# Reshaping a nanobody against a Pseudomonas DUF1654 protein

The target is a DUF1654 domain-containing protein from Pseudomonas, possibly just one domain of it. Its site spans a helical face, neighboring strands and the loops alongside, mixing charged and hydrophobic side chains.

The target sequence: MNHTASIPALPTAYDLLNTRIQRIIHAPAAQQACQACISRLPGEDEGDWAHLLESFDRSNQWLLDPQRDGSIVLRWSSAA

The starting nanobody, 119 residues long: QVQLQESGGGLVQSGGSLRLSCAASRNSSKILTMGWYRQAPGNQRELVASINRAGDTKYVDSVKGRFTISRDIAENTVYLQMNSLNPEDTAVYYCKGLLLSGGGLSHYWGKGTQVTVSS

The two are predicted to dock like this:
Amino acid sequence: MNHTASIPALPTAYDLLNTRIQRIIHAPAAQQACQACISRLPGEDEGDWAHLLESFDRSNQWLLDPQRDGSIVLRWSSAA
Amino acid sequence: QVQLQESGGGLVQSGGSLRLSCAASRNSSKILTMGWYRQAPGNQRELVASINRAGDTKYVDSVKGRFTISRDIAENTVYLQMNSLNPEDTAVYYCKGLLLSGGGLSHYWGKGTQVTVSS
Repeated sequence: MNHTASIPALPTAYDLLNTRIQRIIHAPAAQQACQACISRLPGEDEGDWAHLLESFDRSNQWLLDPQRDGSIVLRWSSAA
Repeated sequence: QVQLQESGGGLVQSGGSLRLSCAASRNSSKILTMGWYRQAPGNQRELVASINRAGDTKYVDSVKGRFTISRDIAENTVYLQMNSLNPEDTAVYYCKGLLLSGGGLSHYWGKGTQVTVSS
């Protein structure tokens, strides 16, 4: 039985991961450069990470540019 | 190890058509966006066309309306239909895939296939 409607659902591990990545994307330096470097942190689930990367690839907004060190540079365009 | 193998290159007269194919050697890995790049002698390798798993495509302006990229996701195969070829399309064509495996992401390249368009 779920909690009452007045109690919001707790964020999942995926939600926390997505929030962390969104903060990186929206940082002023990243927005000015139209790119950000992202990586999976210790403790973050590999399946969640893979799902996040698939979601970026499926959207037409983003370019994923994997680096030799295992990080990923995420690139996008300025608003037209 | 993932290997990408191109096929379908060759010699064709101006105005002719060719169809390139690129197949991945491993079926257990997930390949995200796939694409075709080309390199003429003395030039840098340039994007020709790409396609993601949702079917969204991108083309370089010089091939729009003449080339069509498509893919068979189940077979990890990408195709490039090249119509109305002209000598400026002469190049080695390379397949590229974005591979997702074990939480890691990497680019993989094929060995290339020669396309030669005679006048």

Numbering runs sequentially along each chain, without antibody conventions. All structures and outcomes here come from computation, not experiment. Each candidate is built from, and compared with, the best design so far, called the parent. Replacements are always in the nanobody.

## L to F at position 32, G to S at position 102

What do an aromatic ring in CDR1 and a hydroxyl in CDR3 do? Predicted affinity falls. L32 rests against target D57, and F32 additionally reaches L53, E54 and L64. S102 loses glycine's faint contact with target E46. The nanobody's R53 gains a salt bridge to target E54, while its L100 leaves that residue. A broader footprint is evidently no guarantee of a better fit.

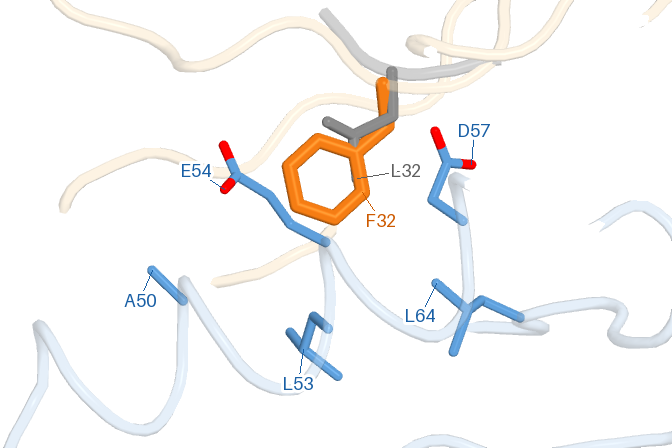
L to F at position 32 near target L53, E54, D57 and L64, with the old side chain gray, the new one orange and the target blue. The close-ups each come from a single predicted structure, whose polar contacts are dashed; the text follows the consensus of the predictions, so the two can differ.

## T to N at position 33, N to D at position 52

Can these polar residues in CDR1 and CDR2 be exchanged for others? The candidate ranks far lower, with no reliable binding pose. In the parent, T33 hydrogen bonds to target D57 through backbone and side chain, and N52 bonds to the backbone of target D57 and R58. Aspartate lacks asparagine's donor group and brings negative charge toward D57, a plausible problem, though N33 may contribute.

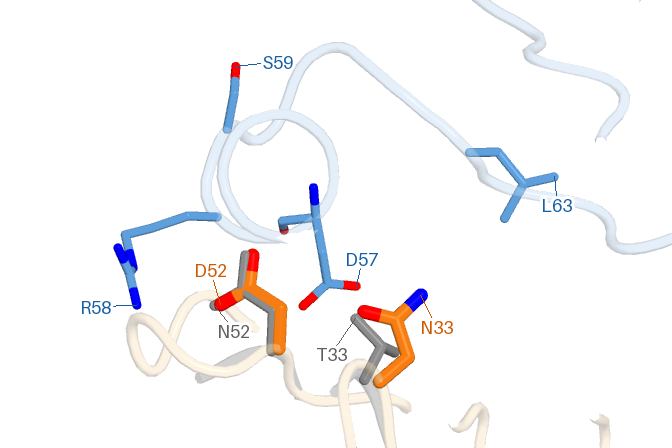
N33 and D52, laid onto the parent's pose, near target D57 and R58.

## L to E at position 32

How does an acid fare in CDR1? It is predicted to be very harmful, and the model cannot place the nanobody confidently. A carboxylate where leucine meets target D57, with E54 nearby, probably trades packing for repulsion.

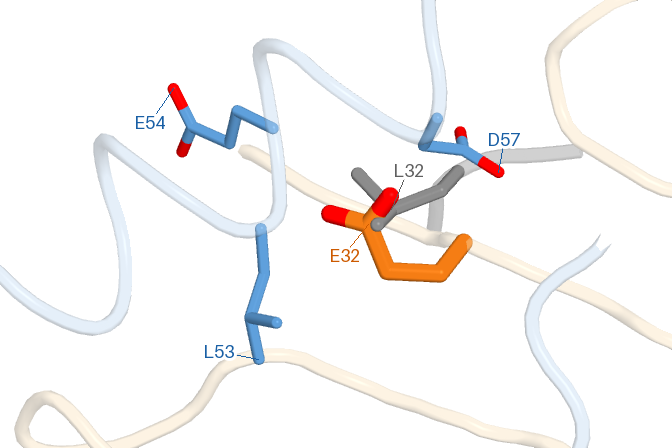
L to E at position 32, with target L53, E54 and D57.

## T to V at position 33, L to G at position 98

What follows from removing a CDR1 hydroxyl and a CDR3 side chain? Predicted affinity falls sharply, leaving the pose uncertain. Valine resembles threonine but cannot make its side-chain hydrogen bond to target D57. Glycine has nothing to replace the packing of L98 on target L64 and P66. Either loss could be responsible.

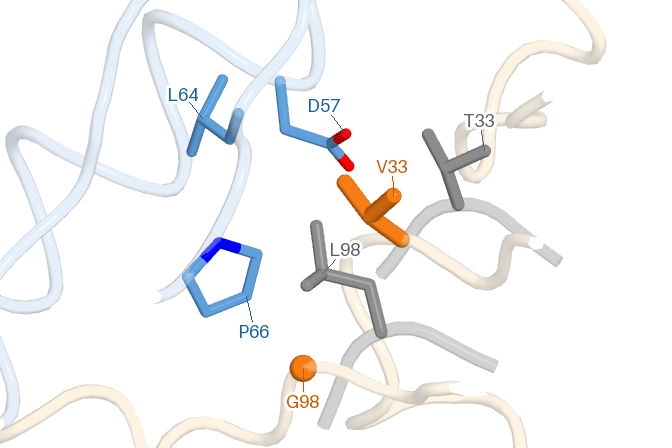
V33 and G98 replacements, with target D57, L64 and P66.

## L to R at position 32, R to N at position 53

What if CDR1 gains a positive charge and CDR2 loses one? The pair is predicted to destabilize the complex severely, and no dependable pose emerges. On paper, R32 could complement target D57, while N53 removes a like charge near target R58. Losing leucine's fit may outweigh both, but the replacements are not separated.

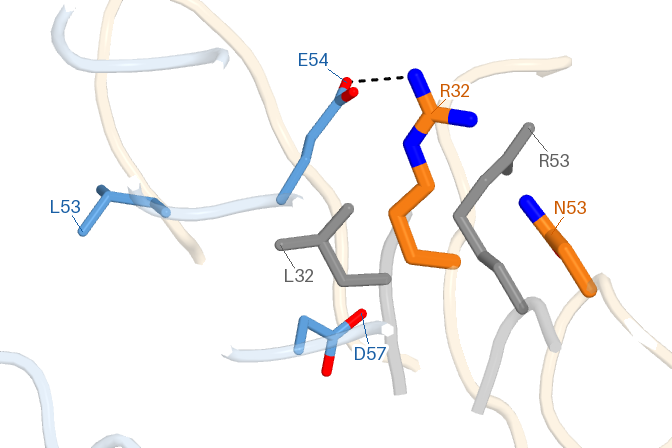
R32 and N53 replacements, with target L53, E54 and D57.

## L to H at position 32, D to L at position 56

Does a polar ring in CDR1 go with a hydrophobic residue in CDR2? This candidate ranks much lower and has no trustworthy pose. Histidine alters the leucine contact with target D57, and L56 puts hydrocarbon where aspartate lies against the polar target N60. Both are possible mismatches.

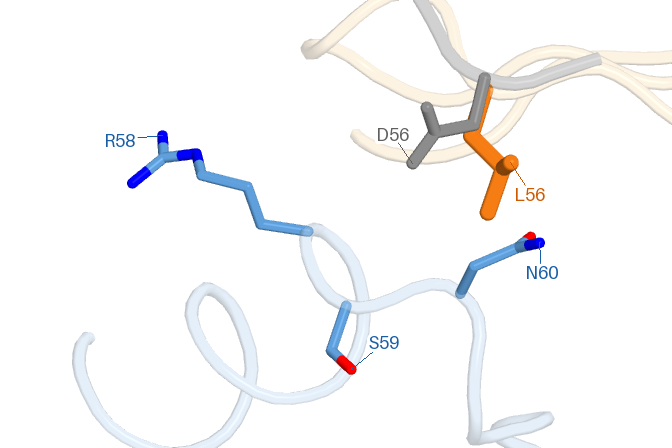
D to L at position 56, laid onto the parent's pose, near target R58, S59 and N60.

## L to V at position 98, G to H at position 102

How does CDR3 take one smaller residue and one larger? Predicted affinity drops steeply, and the binding geometry becomes unclear. Valine may fall short of target L64 and P66, which L98 covers, while histidine adds bulk where glycine only grazes target E46.

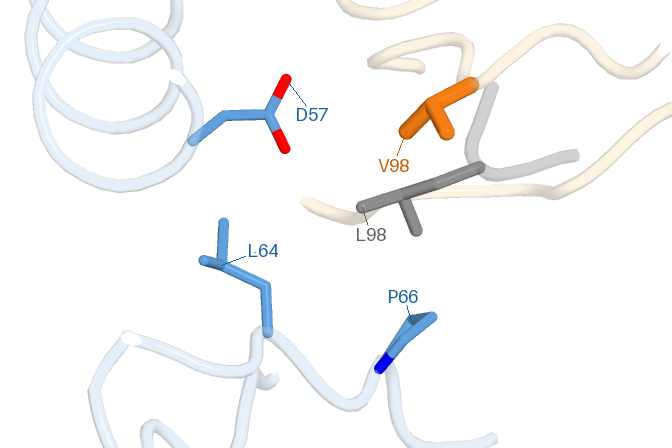
L to V at position 98, with target D57, L64 and P66.

## L to V at position 98

What does this CDR3 replacement do alone? It is predicted to be very harmful, again without a credible pose. The previous loss therefore needs no help from H102. Valine is shorter and branches closer to the backbone, so it probably cannot reproduce leucine's fit on target L64 and P66.

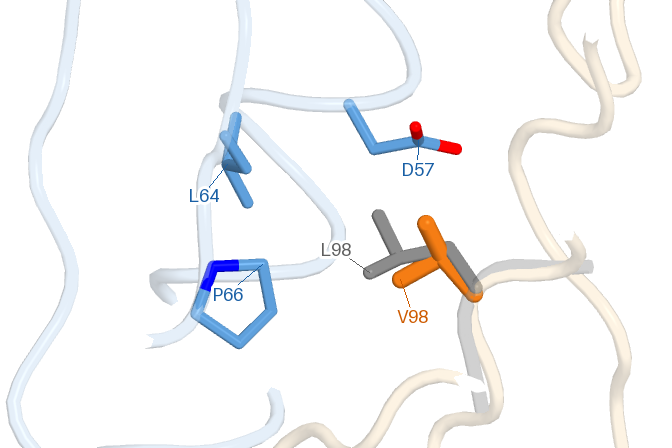
L to V at position 98 alone, beside target D57, L64 and P66.

## L to F at position 98, G to P at position 103

How do two rings fare in CDR3? The candidate ranks far lower, with its placement unresolved. Phenylalanine may be the wrong shape for leucine's spot on target L64 and P66. Proline restricts the loop and has no amide hydrogen, which could upset the backbone hydrogen bond from G103 to target W49.

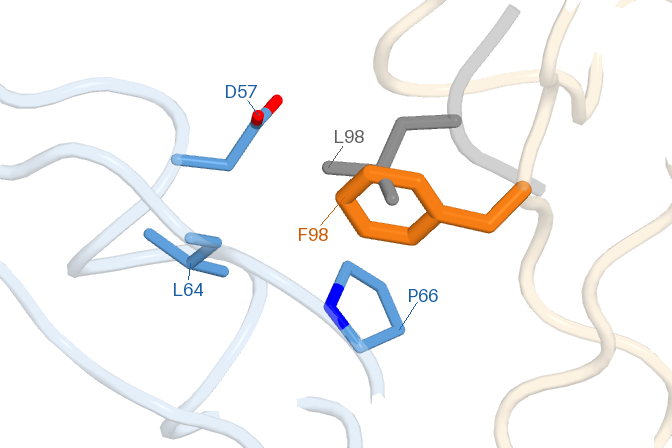
L to F at position 98, with target D57, L64 and P66.

## G to A at position 103, H to I at position 107

What do two aliphatic side chains bring to CDR3? Predicted affinity rises, and this becomes the parent. A103 packs against target E46 in place of glycine's backbone bond to W49. I107 keeps histidine's contact with target P66, a nonpolar ring that plausibly suits it. The nanobody's R53 also no longer sits close to target R58. The credit cannot be divided.

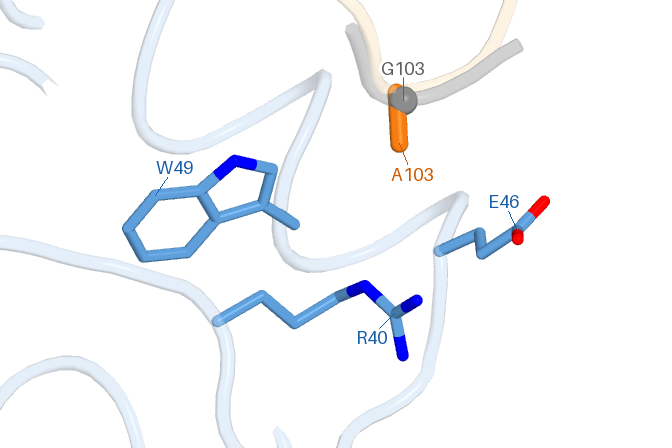
G to A at position 103, with target R40, E46 and W49.

## T to S at position 57, A to L at position 103

Is there a difference when CDR2 loses a methyl and CDR3 grows? Together these are predicted to be harmful, so the parent stays. The nanobody's S57 brushes target N60 just as threonine does. L103, however, makes no lasting target contact, giving up alanine's packing on E46. That suggests leucine is too bulky to sit there.

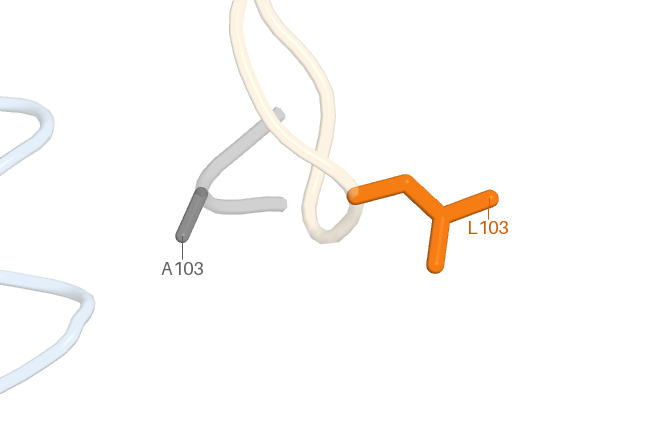
A to L at position 103, with the parent laid onto the new pose and no target residue near enough to draw.

## D to N at position 56

What happens when a CDR2 acid becomes an amide? The replacement is predicted to stabilize the complex and is carried forward. N56 still lies against target N60 and adds a hydrogen bond to the backbone of target R58. Asparagine keeps aspartate's shape but can donate to a carbonyl, which likely explains the gain.

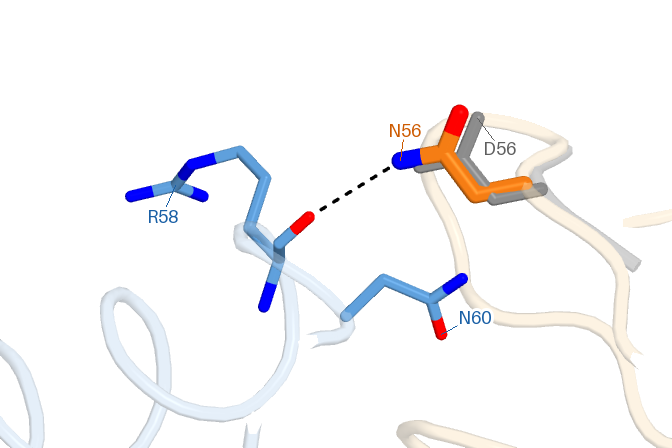
D to N at position 56, with target R58 and N60.

## S to A at position 28, L to G at position 32

Can CDR1 manage with smaller residues? Predicted affinity falls a long way, and no convincing pose remains. S28 has no regular target contact to lose. Glycine, though, removes leucine's packing on target D57 and loosens the backbone beside T33, making it the likelier cause.

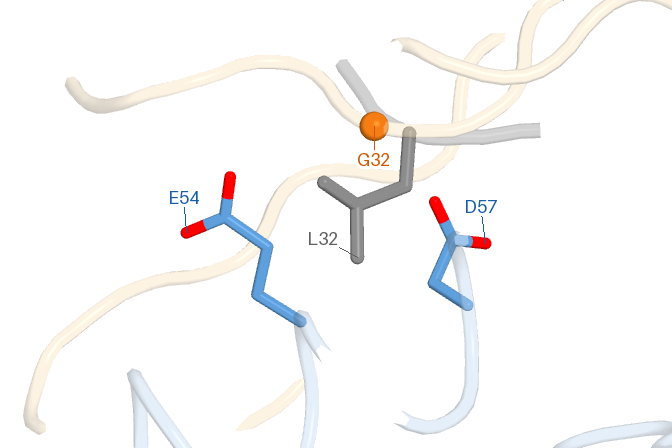
L to G at position 32, with target E54 and D57.

## S to R at position 101, I to A at position 107

What about adding charge and trimming bulk in CDR3? The candidate ranks higher and takes over as parent. Neither S101 nor R101 touches the target consistently, and A107 still meets target P66, so a methyl appears sufficient there. Arginine might complement the acidic helix from a distance, but the contacts do not explain the gain.

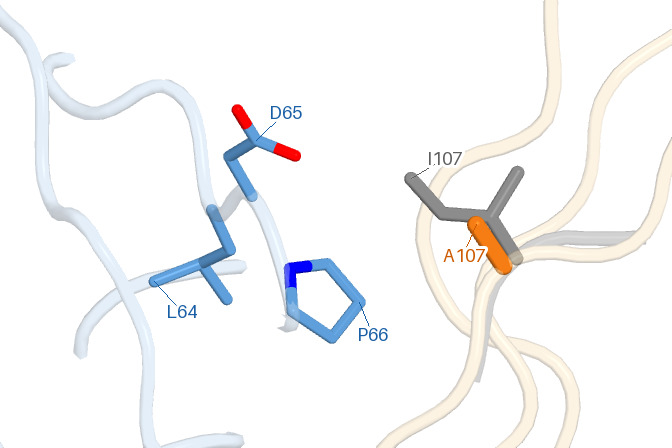
I to A at position 107, with target L64, D65 and P66.

## L to V at position 32, S to N at position 106

How do a shorter CDR1 side chain and a CDR3 amide combine? They are predicted to destabilize the complex greatly. V32 still touches target D57, and N106, like serine, only skims target P66. Yet the nanobody loses the K30 salt bridge to target E54, the T33 backbone bond to D57 and the N56 packing on N60. A103 gains a backbone bond to target W49, apparently too little to compensate.

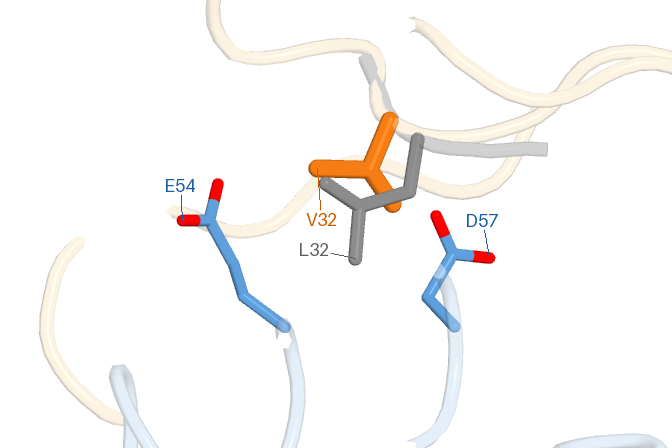
L to V at position 32, with target E54 and D57.

## G to L at position 55, S to N at position 106

What does the same CDR3 amide do alongside a CDR2 leucine? The pair is predicted to be harmless but no better, and the parent is kept. Position 55 stays clear of the target, and position 106 remains at the fringe of target P66. With N106 tolerated here, V32 looks like the source of the previous loss.

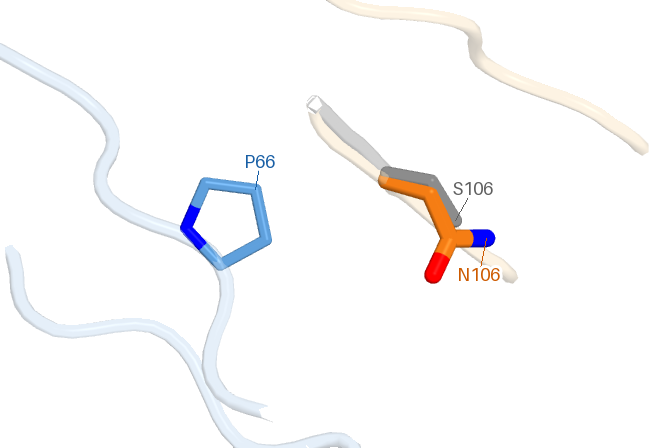
S to N at position 106, with target P66.

## T to I at position 33, L to M at position 105

Do a hydrophobic CDR1 residue and a flexible CDR3 one fit? The candidate ranks far lower. M105 keeps leucine's contacts with target L53, L64, P66 and I72, adding a backbone bond to G70. I33, however, merely packs on target D57 where threonine hydrogen bonds. The pose shifts: the nanobody's K30 switches from target E54 to E46, and its N52 loses the D57 backbone. A lost polar anchor is the likelier explanation.

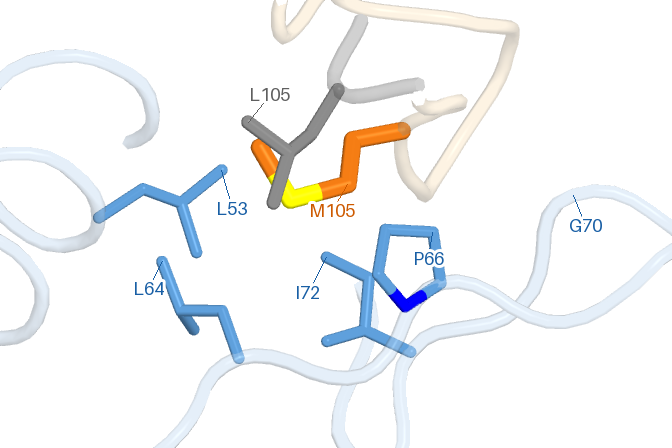
L to M at position 105, with target L53, L64, P66, G70 and I72.

## T to H at position 33, L to W at position 105

What do aromatic rings do at these same positions? Predicted affinity falls heavily. H33 retains a hydrogen bond to target D57 and reaches L63 and L64. W105 leaves target L64, P66 and I72 to lie along A50, L53 and E54. In the shifted pose, K30 loses its salt bridge to target E54 and N52 its bond to the R58 backbone. The rings seem too large for the original arrangement.

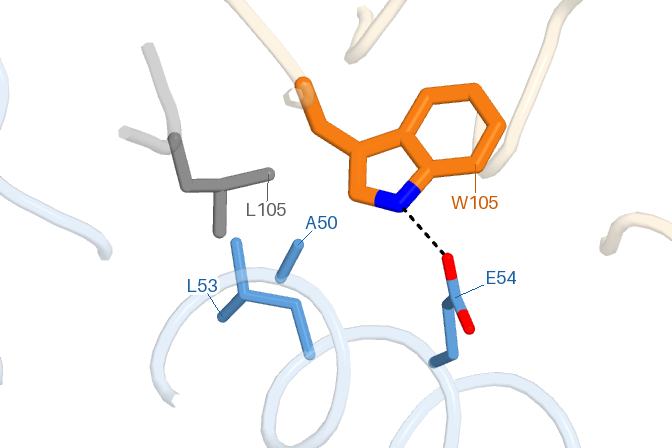
L to W at position 105, with the parent laid onto the new pose, near target A50, L53 and E54.

## L to V at position 99, G to V at position 104

How does CDR3 respond to a pair of valines? They are predicted to be helpful, and both are kept. Neither position holds a target contact before or after, so contacts give no explanation. Valine restricts backbone motion, and may help the loop present the neighboring L98, L100 and L105.

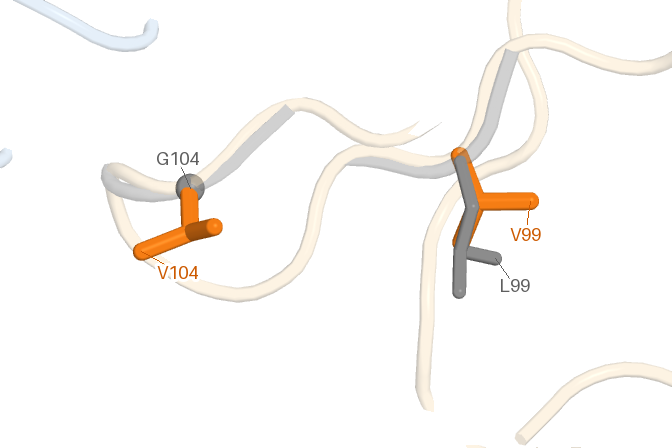
The valine replacements at positions 99 and 104, with no target residue close enough to draw.

## The resulting nanobody

That candidate is the best overall: QVQLQESGGGLVQSGGSLRLSCAASRNSSKILTMGWYRQAPGNQRELVASINRAGNTKYVDSVKGRFTISRDIAENTVYLQMNSLNPEDTAVYYCKGLVLRGAVLSAYWGKGTQVTVSS

It carries N56, V99, R101, A103, V104 and A107, ranks far higher than the start, and has a confidently predicted interface.

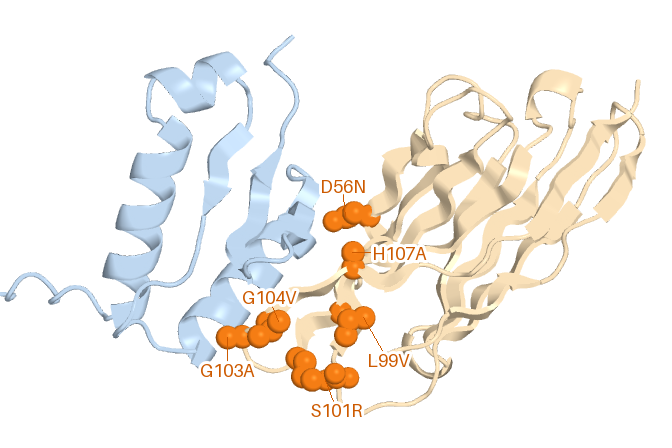
The whole complex, with the target pale blue, the nanobody pale orange and side chains that differ from the start as orange spheres.

## What this target wants from a binder

The predictions favor a polar anchor around target D57 and R58. The nanobody's T33 bonds to D57, while N52 and N56, both neutral amides, bond to the target backbone. Its T57 and K58 extend that network to target N60, and K30 supplies a positive partner for target E54.

They also favor leucines for packing: L32 on target D57, L98 on L64 and P66, L100 on A50 and E54, and L105 on L64, P66 and I72. Small side chains appear to suit the edges, with A103 meeting target E46 and W49, and A107 meeting P66.

Avoid an acid at nanobody position 32, valine at 98 and probably bulk at 103. Every candidate that alters position 32, 33 or 98 ranks lower, though most carry a second replacement. The predicted gains come from leaving that core intact and adjusting the residues around it.